Scientist: The target is a thioredoxin from flowering plants, and the binder is an 85-residue helical minibinder.

Target sequence: MGSSLSSSSTGDSSESSRVQAIHSSGEWRNHFNSLKNSSQLIVIDFTATWCGPCKMMAPIFADLAEKFTDVVFVKIDVDELMDVSREFGVQAMPTFVLLKQGKEVDKVVGAKKDELEKKIEMHRTPGC

Starting binder: MSEDEEIERIVEEAERALRRGAPLEELRRIARRMGELGGLEGDENFRLAMERAGASKLEMMIRSFVPFFREVLRRRRRARRRARQ

Structure prediction before any mutation:
Amino acid sequence: MGSSLSSSSTGDSSESSRVQAIHSSGEWRNHFNSLKNSSQLIVIDFTATWCGPCKMMAPIFADLAEKFTDVVFVKIDVDELMDVSREFGVQAMPTFVLLKQGKEVDKVVGAKKDELEKKIEMHRTPGC
Amino acid sequence: MSEDEEIERIVEEAERALRRGAPLEELRRIARRMGELGGLEGDENFRLAMERAGASKLEMMIRSFVPFFREVLRRRRRARRRARQ
Repeated sequence: MGSSLSSSSTGDSSESSRVQAIHSSGEWRNHFNSLKNSSQLIVIDFTATWCGPCKMMAPIFADLAEKFTDVVFVKIDVDELMDVSREFGVQAMPTFVLLKQGKEVDKVVGAKKDELEKKIEMHRTPGC
Repeated sequence: MSEDEEIERIVEEAERALRRGAPLEELRRIARRMGELGGLEGDENFRLAMERAGASKLEMMIRSFVPFFREVLRRRRRARRRARQ
């Protein structure tokens, strides 16, 4: 991974990573409460470090986050937040849960890039 | 035995083991084999998770592999059918 050479890129690294990692129940609760006041589509990637198909989907999920800037992209490691993954009925990884206003509107089980993108398009709310 | 036959066998074995709640040792063997067939032999996170997991986590790992391998087999069957024409 990363070279330590001093050749700096011109981009802002925070803008190139639009996937928000949630690491604690407190972070999740705060995020979930804010969702009740938003019309934005939220897509949750339930993942695990040991999951091969999840690794294949991770760069695809990041690319989708760059493409759909009006959608909030979140990742949750099921080993860190087992209770949250259980609440959404996650039994296999990756699972992508689509939420609007705190309610599940759709779900994709498995590394299904085209299905995920189609469902994101279907449920996102374009700007006014 | 071909790789596809090995995948078919381990997927069937995994599904049976999940249905009957197989013992820890059997689940670990199945998860290890699925990781090998999935190219995760050198993946440290996979190795550590597989070695440390209890039964319920091993079942989750196995459930995550099954649909991936079924898709692999589906694609390869389509390729073989086209090659026979």

Where do they meet?

Colleague: Mostly on the target's loops around W50 and M93. Binder A49, K57, M60 and M61 surround target W50, while binder S64 hydrogen-bonds to the backbone of target M93. Binder D43 and K57 form salt bridges with target K55 and D79, respectively. These structures, and every change in binding, are computed rather than measured.

Scientist: Is binding worse or better with N45D, A49E and F68G together?

Colleague: Better, by prediction, so this candidate becomes the parent sequence, the base for further edits. In binder helix 3, D45 keeps the contact with target T49, and E49 stays against target W50 despite the like charge of target D79 nearby. In helix 4, G68 gives up the phenylalanine's contact with target P53. The contacts don't explain the gain, and no single edit can take credit.

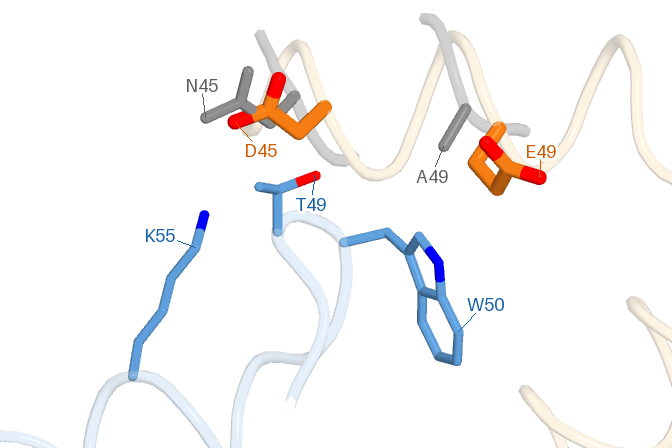
N45D and A49E near target T49, W50 and K55, with old side chains gray, new ones orange and target residues blue. Each close-up shows one of several predicted models, with close polar atoms joined by dashes; the description keeps to bonds found in a majority of the models.

Scientist: Does G38V push affinity up or down?

Colleague: Far down, in the prediction, so the parent sequence stays. Binder G38, in helix 2, has no steady target contact, yet with valine the binder cannot be placed reliably. A branched side chain may disturb the binder's own fold.

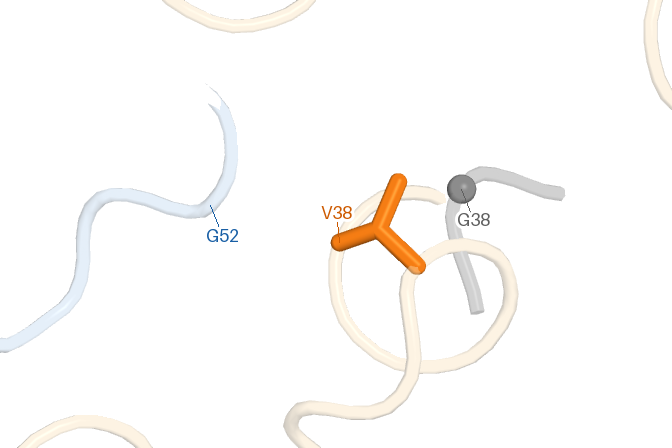
G38V, with target G52.

Scientist: How would P67V change the interaction?

Colleague: It is predicted to strengthen it, and the edit is kept. The proline in helix 4 makes no lasting contact, whereas valine meets target V109. Binder M60 also reaches target V78, binder S64 touches target W50, and binder R63 hydrogen-bonds to the backbone of target Q91, though binder L40 leaves target G52. Valine plausibly helps by adding hydrophobic contact and restoring a backbone NH to the helix.

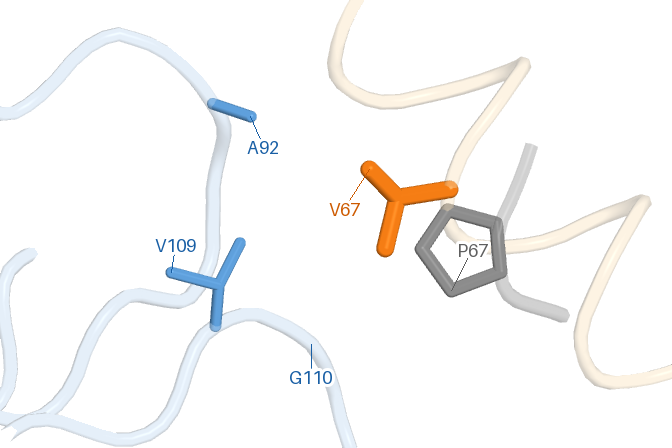
P67V beside target A92, V109 and G110.

Scientist: Would G38V be worth keeping in this new parent sequence?

Colleague: No, predicted binding declines steeply. Neither residue engages the target, but the contact from binder M60 to target V78 goes, as does the hydrogen bond from binder R63 to target Q91. That suggests an indirect effect on how helix 4 sits.

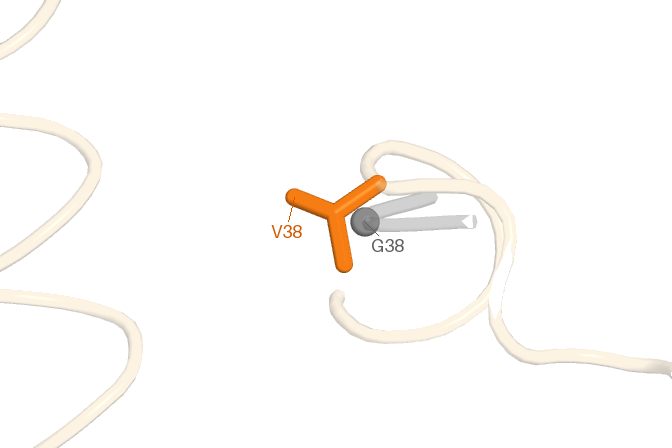
G38V, with no target residue close enough to draw.

Scientist: How does R63Q compare with the parent sequence?

Colleague: It falls short in predicted affinity, so arginine stays. Binder R63, in helix 4, lies against target Q91 and bonds to its backbone. Glutamine touches target A92 instead, and binder M60 loses target V78. The shorter side chain probably cannot make the same hydrogen bond.

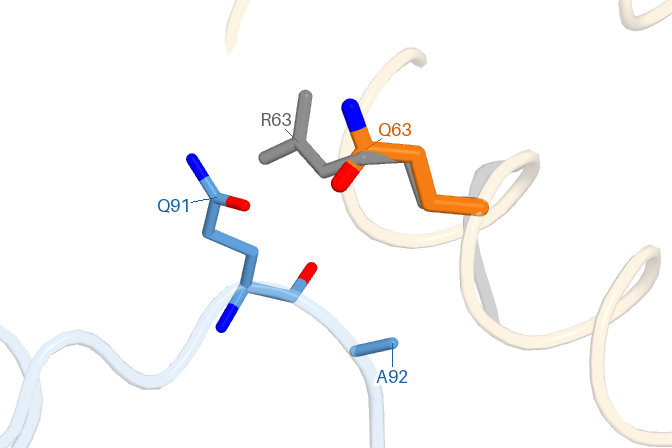
R63Q beside target Q91 and A92.

Scientist: Is binding worse or better with M61L?

Colleague: Much worse, as modelled, and the edit is dropped. Leucine still touches target W50 from helix 4, but neighbouring contacts shift: binder M60 loses target V78 and binder S64 loses target W50. New contacts with target G52 and K112 don't compensate. Flexible, unbranched methionine may fit the tryptophan ring in a way leucine cannot.

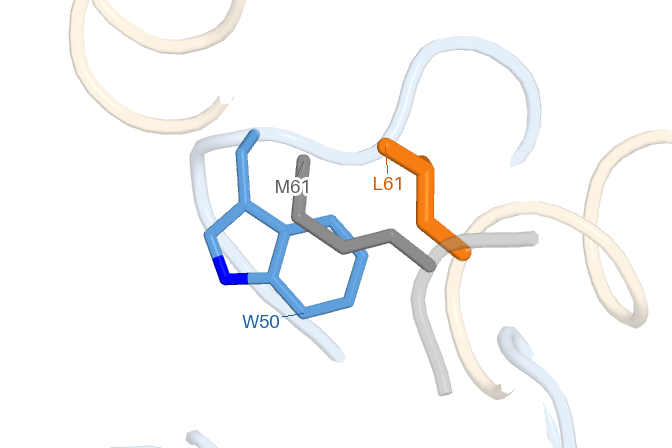
M61L against target W50.

Scientist: Which way does S64W move affinity?

Colleague: Sharply down, by prediction, so serine stays. In helix 4, it nestles among target W50, A92 and M93, bonding to the last one's backbone. Tryptophan yields no dependable bound arrangement, probably because it is too large for that space.

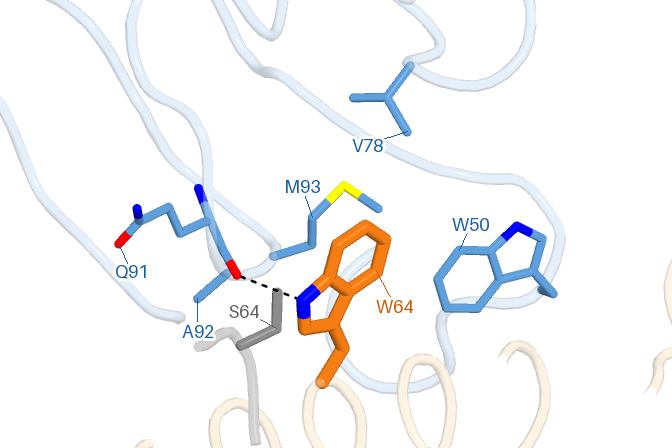
S64W among target W50, A92 and M93.

Scientist: What would D43I, E49P and M60E do to the interaction?

Colleague: They are expected to weaken it greatly, and are discarded. No reliable complex emerges, so only the old contacts offer clues. D43I removes the loop charge that pairs with target K55, E49P puts a helix breaker beside target W50, and M60E puts a charge where methionine meets hydrophobic target W50, V78 and M93. Any of them could be responsible.

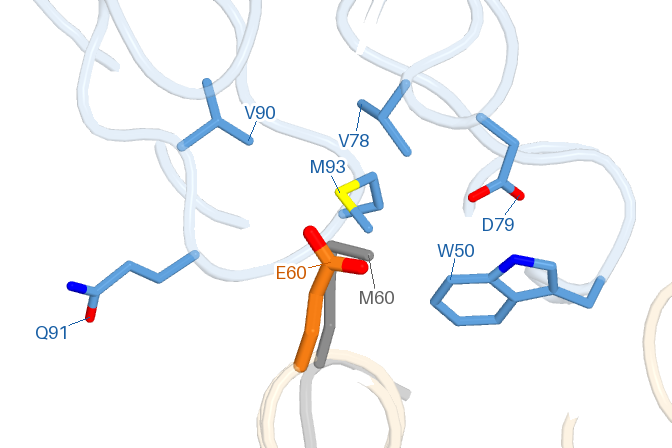
M60E near target W50, V78, D79 and M93.

Scientist: Would F65W be worth adopting?

Colleague: Yes, predicted binding improves, and it joins the parent sequence. The phenylalanine in helix 4 only grazes target W50, while tryptophan rests on target G52 and P53. Binder L40 regains target G52, binder M60 trades target V78 for Q91, and binder S64 loses target W50. The broader ring may suit the exposed glycine and proline surface.

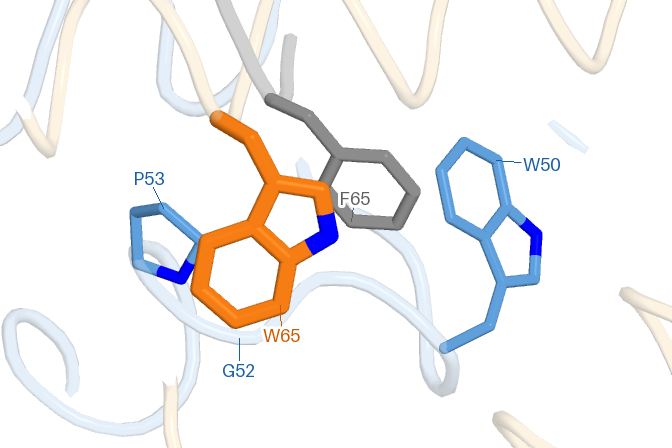
F65W beside target W50, G52 and P53.

Scientist: How does a candidate with D45R, M61W and G68E compare?

Colleague: Its computed affinity falls far short of the parent sequence, which stands. Binder R45 loses the aspartate's contact with target T49, binder W61 still meets target W50, and binder E68 leans on target P53, which glycine only brushes. Charge reversal or added bulk might be the cost, but the edits can't be separated.

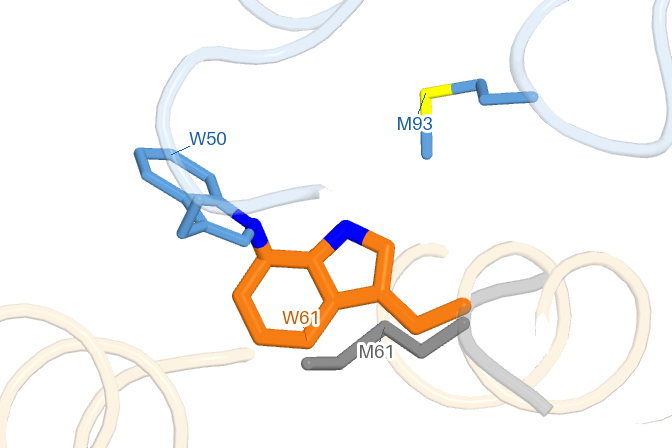
M61W near target W50 and M93.

Scientist: With binder W65 in place, is binding worse or better with G38V?

Colleague: Far worse in the model, so glycine remains. The position still makes no steady contact, but the interface rearranges: binder S64 and W65 pick up target W50, while binder M60 loses its contact with target Q91 and binder R63 its hydrogen bond there. The harm again looks indirect.

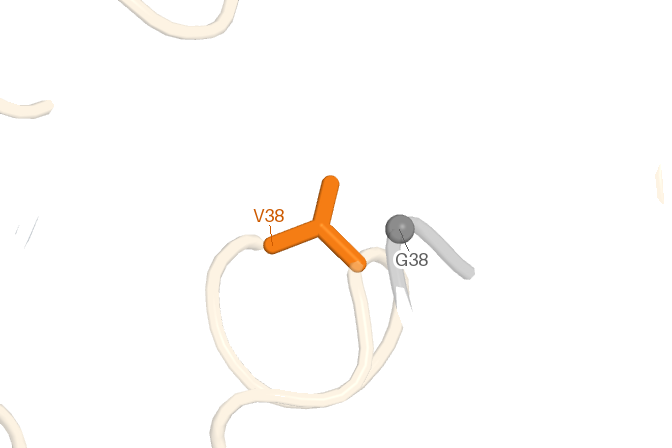
G38V in the binder, with no target residue near enough to show.

Scientist: Does S64T push affinity up or down?

Colleague: A long way down, by prediction, and it isn't kept. Threonine preserves the hydrogen bond to target M93 and adds contacts with target W50 and C51. However, binder M60 and R63 stop packing against target Q91, and binder W65 leaves target G52. Even one extra methyl group seems to shift the helix.

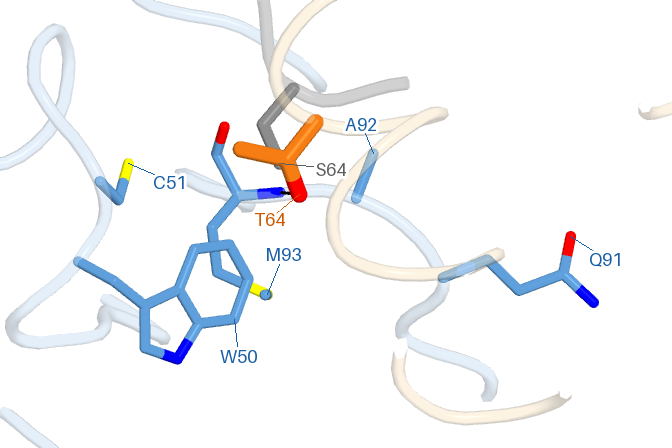
S64T among target W50, C51, Q91 and M93.

Scientist: How would K57I, M61V and S64R change the interaction?

Colleague: They would severely weaken predicted binding, so none carries forward. The binder finds no convincing placement. K57I removes the charge paired with target D79, M61V shortens a side chain against target W50, and S64R probably crowds target M93. That fits the single edits at binder 61 and 64, without isolating a cause.

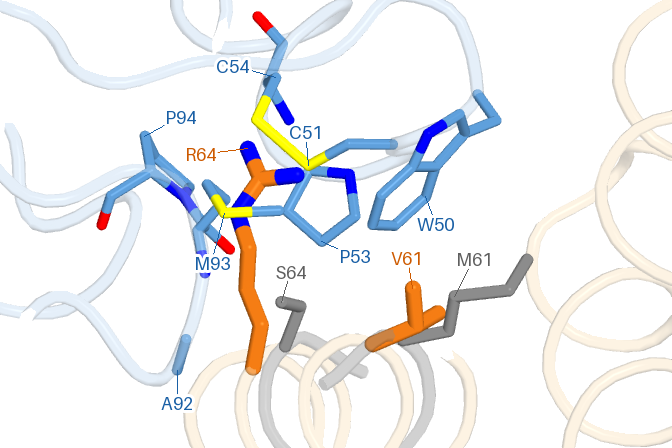
S64R and M61V laid onto the parent sequence's pose, near target W50, C51 and M93.

Scientist: Would M61F, E71I and R75N be worth keeping?

Colleague: No, computed binding drops heavily, and the bound arrangement is uncertain. In the parent sequence, binder M61 meets target W50. Farther along helix 4, E71 lies against target K112, and binder R75 skims target A111, K112 and K113. A rigid ring at 61 may fit poorly, or losing an acid beside lysine may hurt.

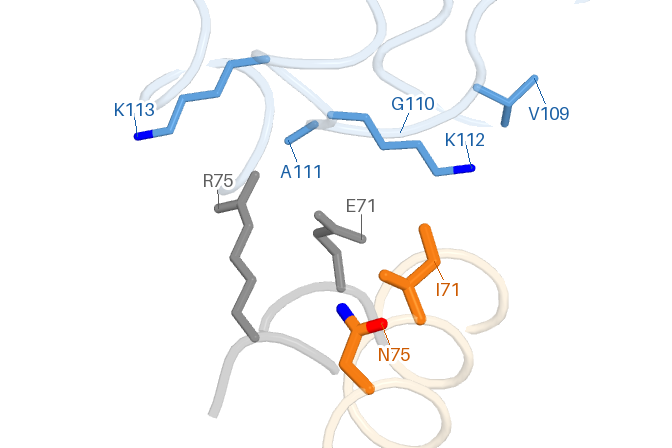
E71I and R75N near target A111, K112 and K113.

Scientist: How does the G38V, G68F and R75Q candidate compare?

Colleague: It is predicted to fall far below the parent sequence and is set aside. Binder F68 gains packing against target P53 and M56, binder Q75 makes no steady contact, and binder L40 and W65 both leave target G52. G38V alone is predicted to be very costly, so this says little about the other two.

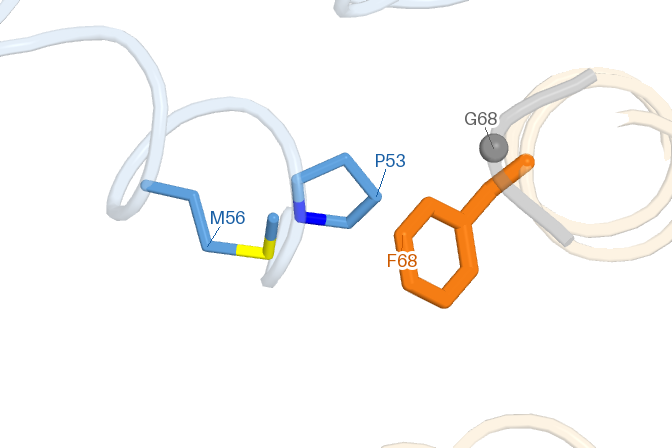
G68F beside target P53 and M56.

Scientist: Is binding worse or better with E5R, M50A and W65L?

Colleague: Neither; the prediction is about the same, and the parent sequence stays. Binder positions 5 and 50, in helices 1 and 3, have no steady target contact before or after. Leucine loses the tryptophan's hold on target G52 and P53, while binder D45 gains a salt bridge with target K55. These changes may offset each other, so tryptophan appears dispensable in this combination.

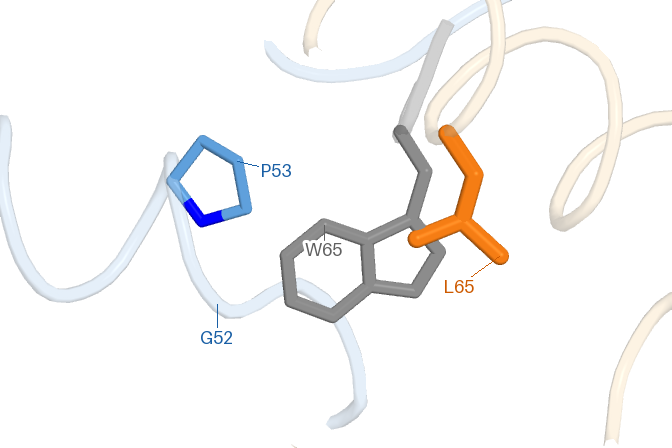
W65L beside target G52 and P53.

Scientist: Does R75Q alone move affinity up or down?

Colleague: In neither direction, it seems from the prediction, so it isn't adopted. Glutamine loses arginine's glancing contacts with target A111, K112 and K113, which apparently contribute little.

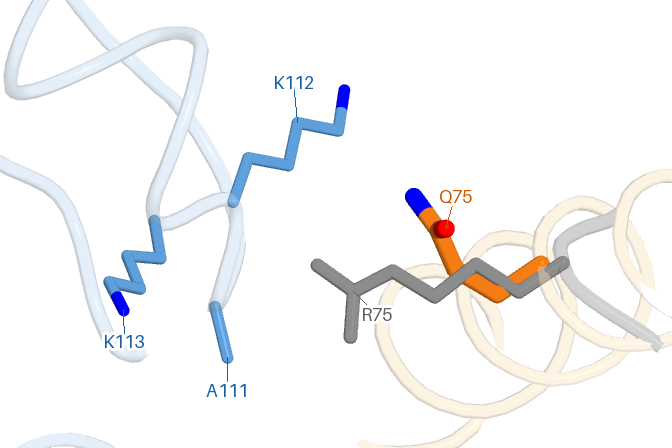
R75Q near target A111, K112 and K113.

Scientist: How would E49P, K57L and S64Y affect the interaction?

Colleague: They are predicted to weaken it drastically, and are left out. There is no trustworthy complex to inspect. Proline may distort helix 3 beside target W50, leucine cannot form the salt bridge to target D79, and tyrosine is probably too bulky beside target M93. Their separate shares are unknown.

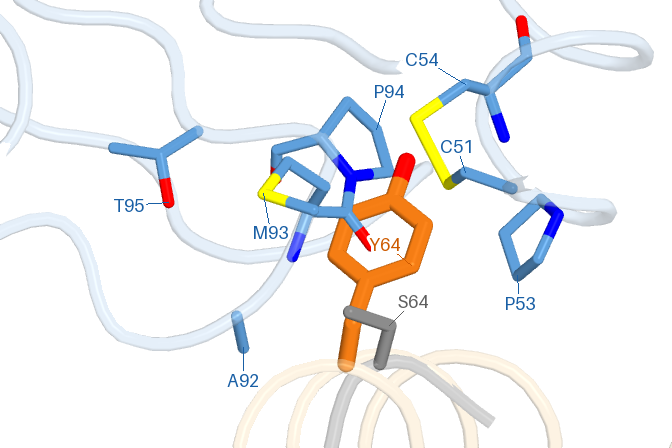
S64Y laid onto the parent sequence's pose, near target C51, A92, M93 and P94.

Scientist: Would E49I be worth keeping?

Colleague: No, modelled binding declines greatly. Isoleucine still touches target W50 and removes the like charge near target D79, so the contacts don't explain the loss. Perhaps its branching near the backbone suits helix 3 less well than alanine or glutamate does.

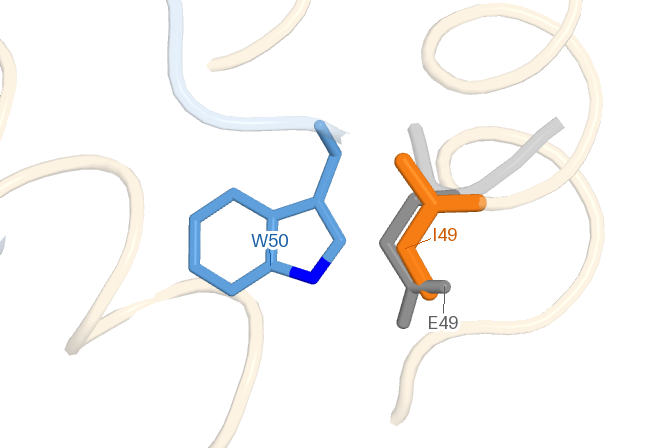
E49I against target W50.

Scientist: Which design is best overall?

Colleague: The one carrying N45D, A49E, F65W, P67V and F68G. It is predicted to bind far better than the start, with a confidently modelled interface.

Final binder: MSEDEEIERIVEEAERALRRGAPLEELRRIARRMGELGGLEGDEDFRLEMERAGASKLEMMIRSWVVGFREVLRRRRRARRRARQ

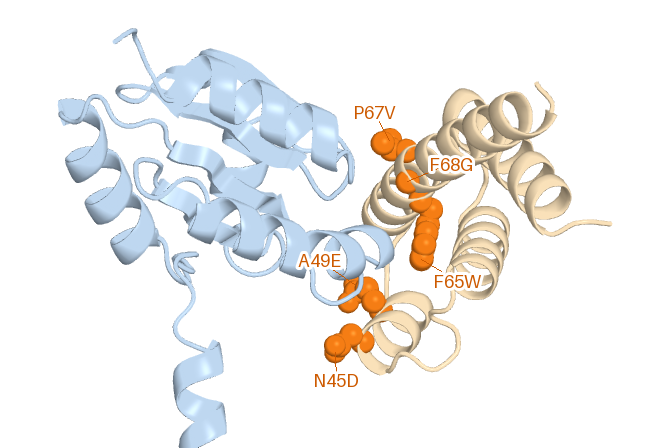
The final complex, with the target pale blue, the binder pale orange and side chains that differ from the start as orange spheres.

Scientist: So what does this target want from a binder?

Colleague: The predictions favor a helix fitted closely against target W50 and the loop from Q91 to M93. On the binder, that means a small serine at 64 and a long arginine at 63 for backbone hydrogen bonds, flexible methionine at 61, and valine rather than proline at 67, facing target V109. Tryptophan beats phenylalanine at 65, over target G52 and P53, although leucine is tolerated alongside other edits. Binder M60 and the salt bridges from binder D43 and K57 look worth retaining, but they change only in combinations.

The predictions argue against anything larger than serine at binder 64, branched or aromatic replacements at 61, isoleucine and probably proline at 49, and valine at 38, where glycine matters without steadily touching the target.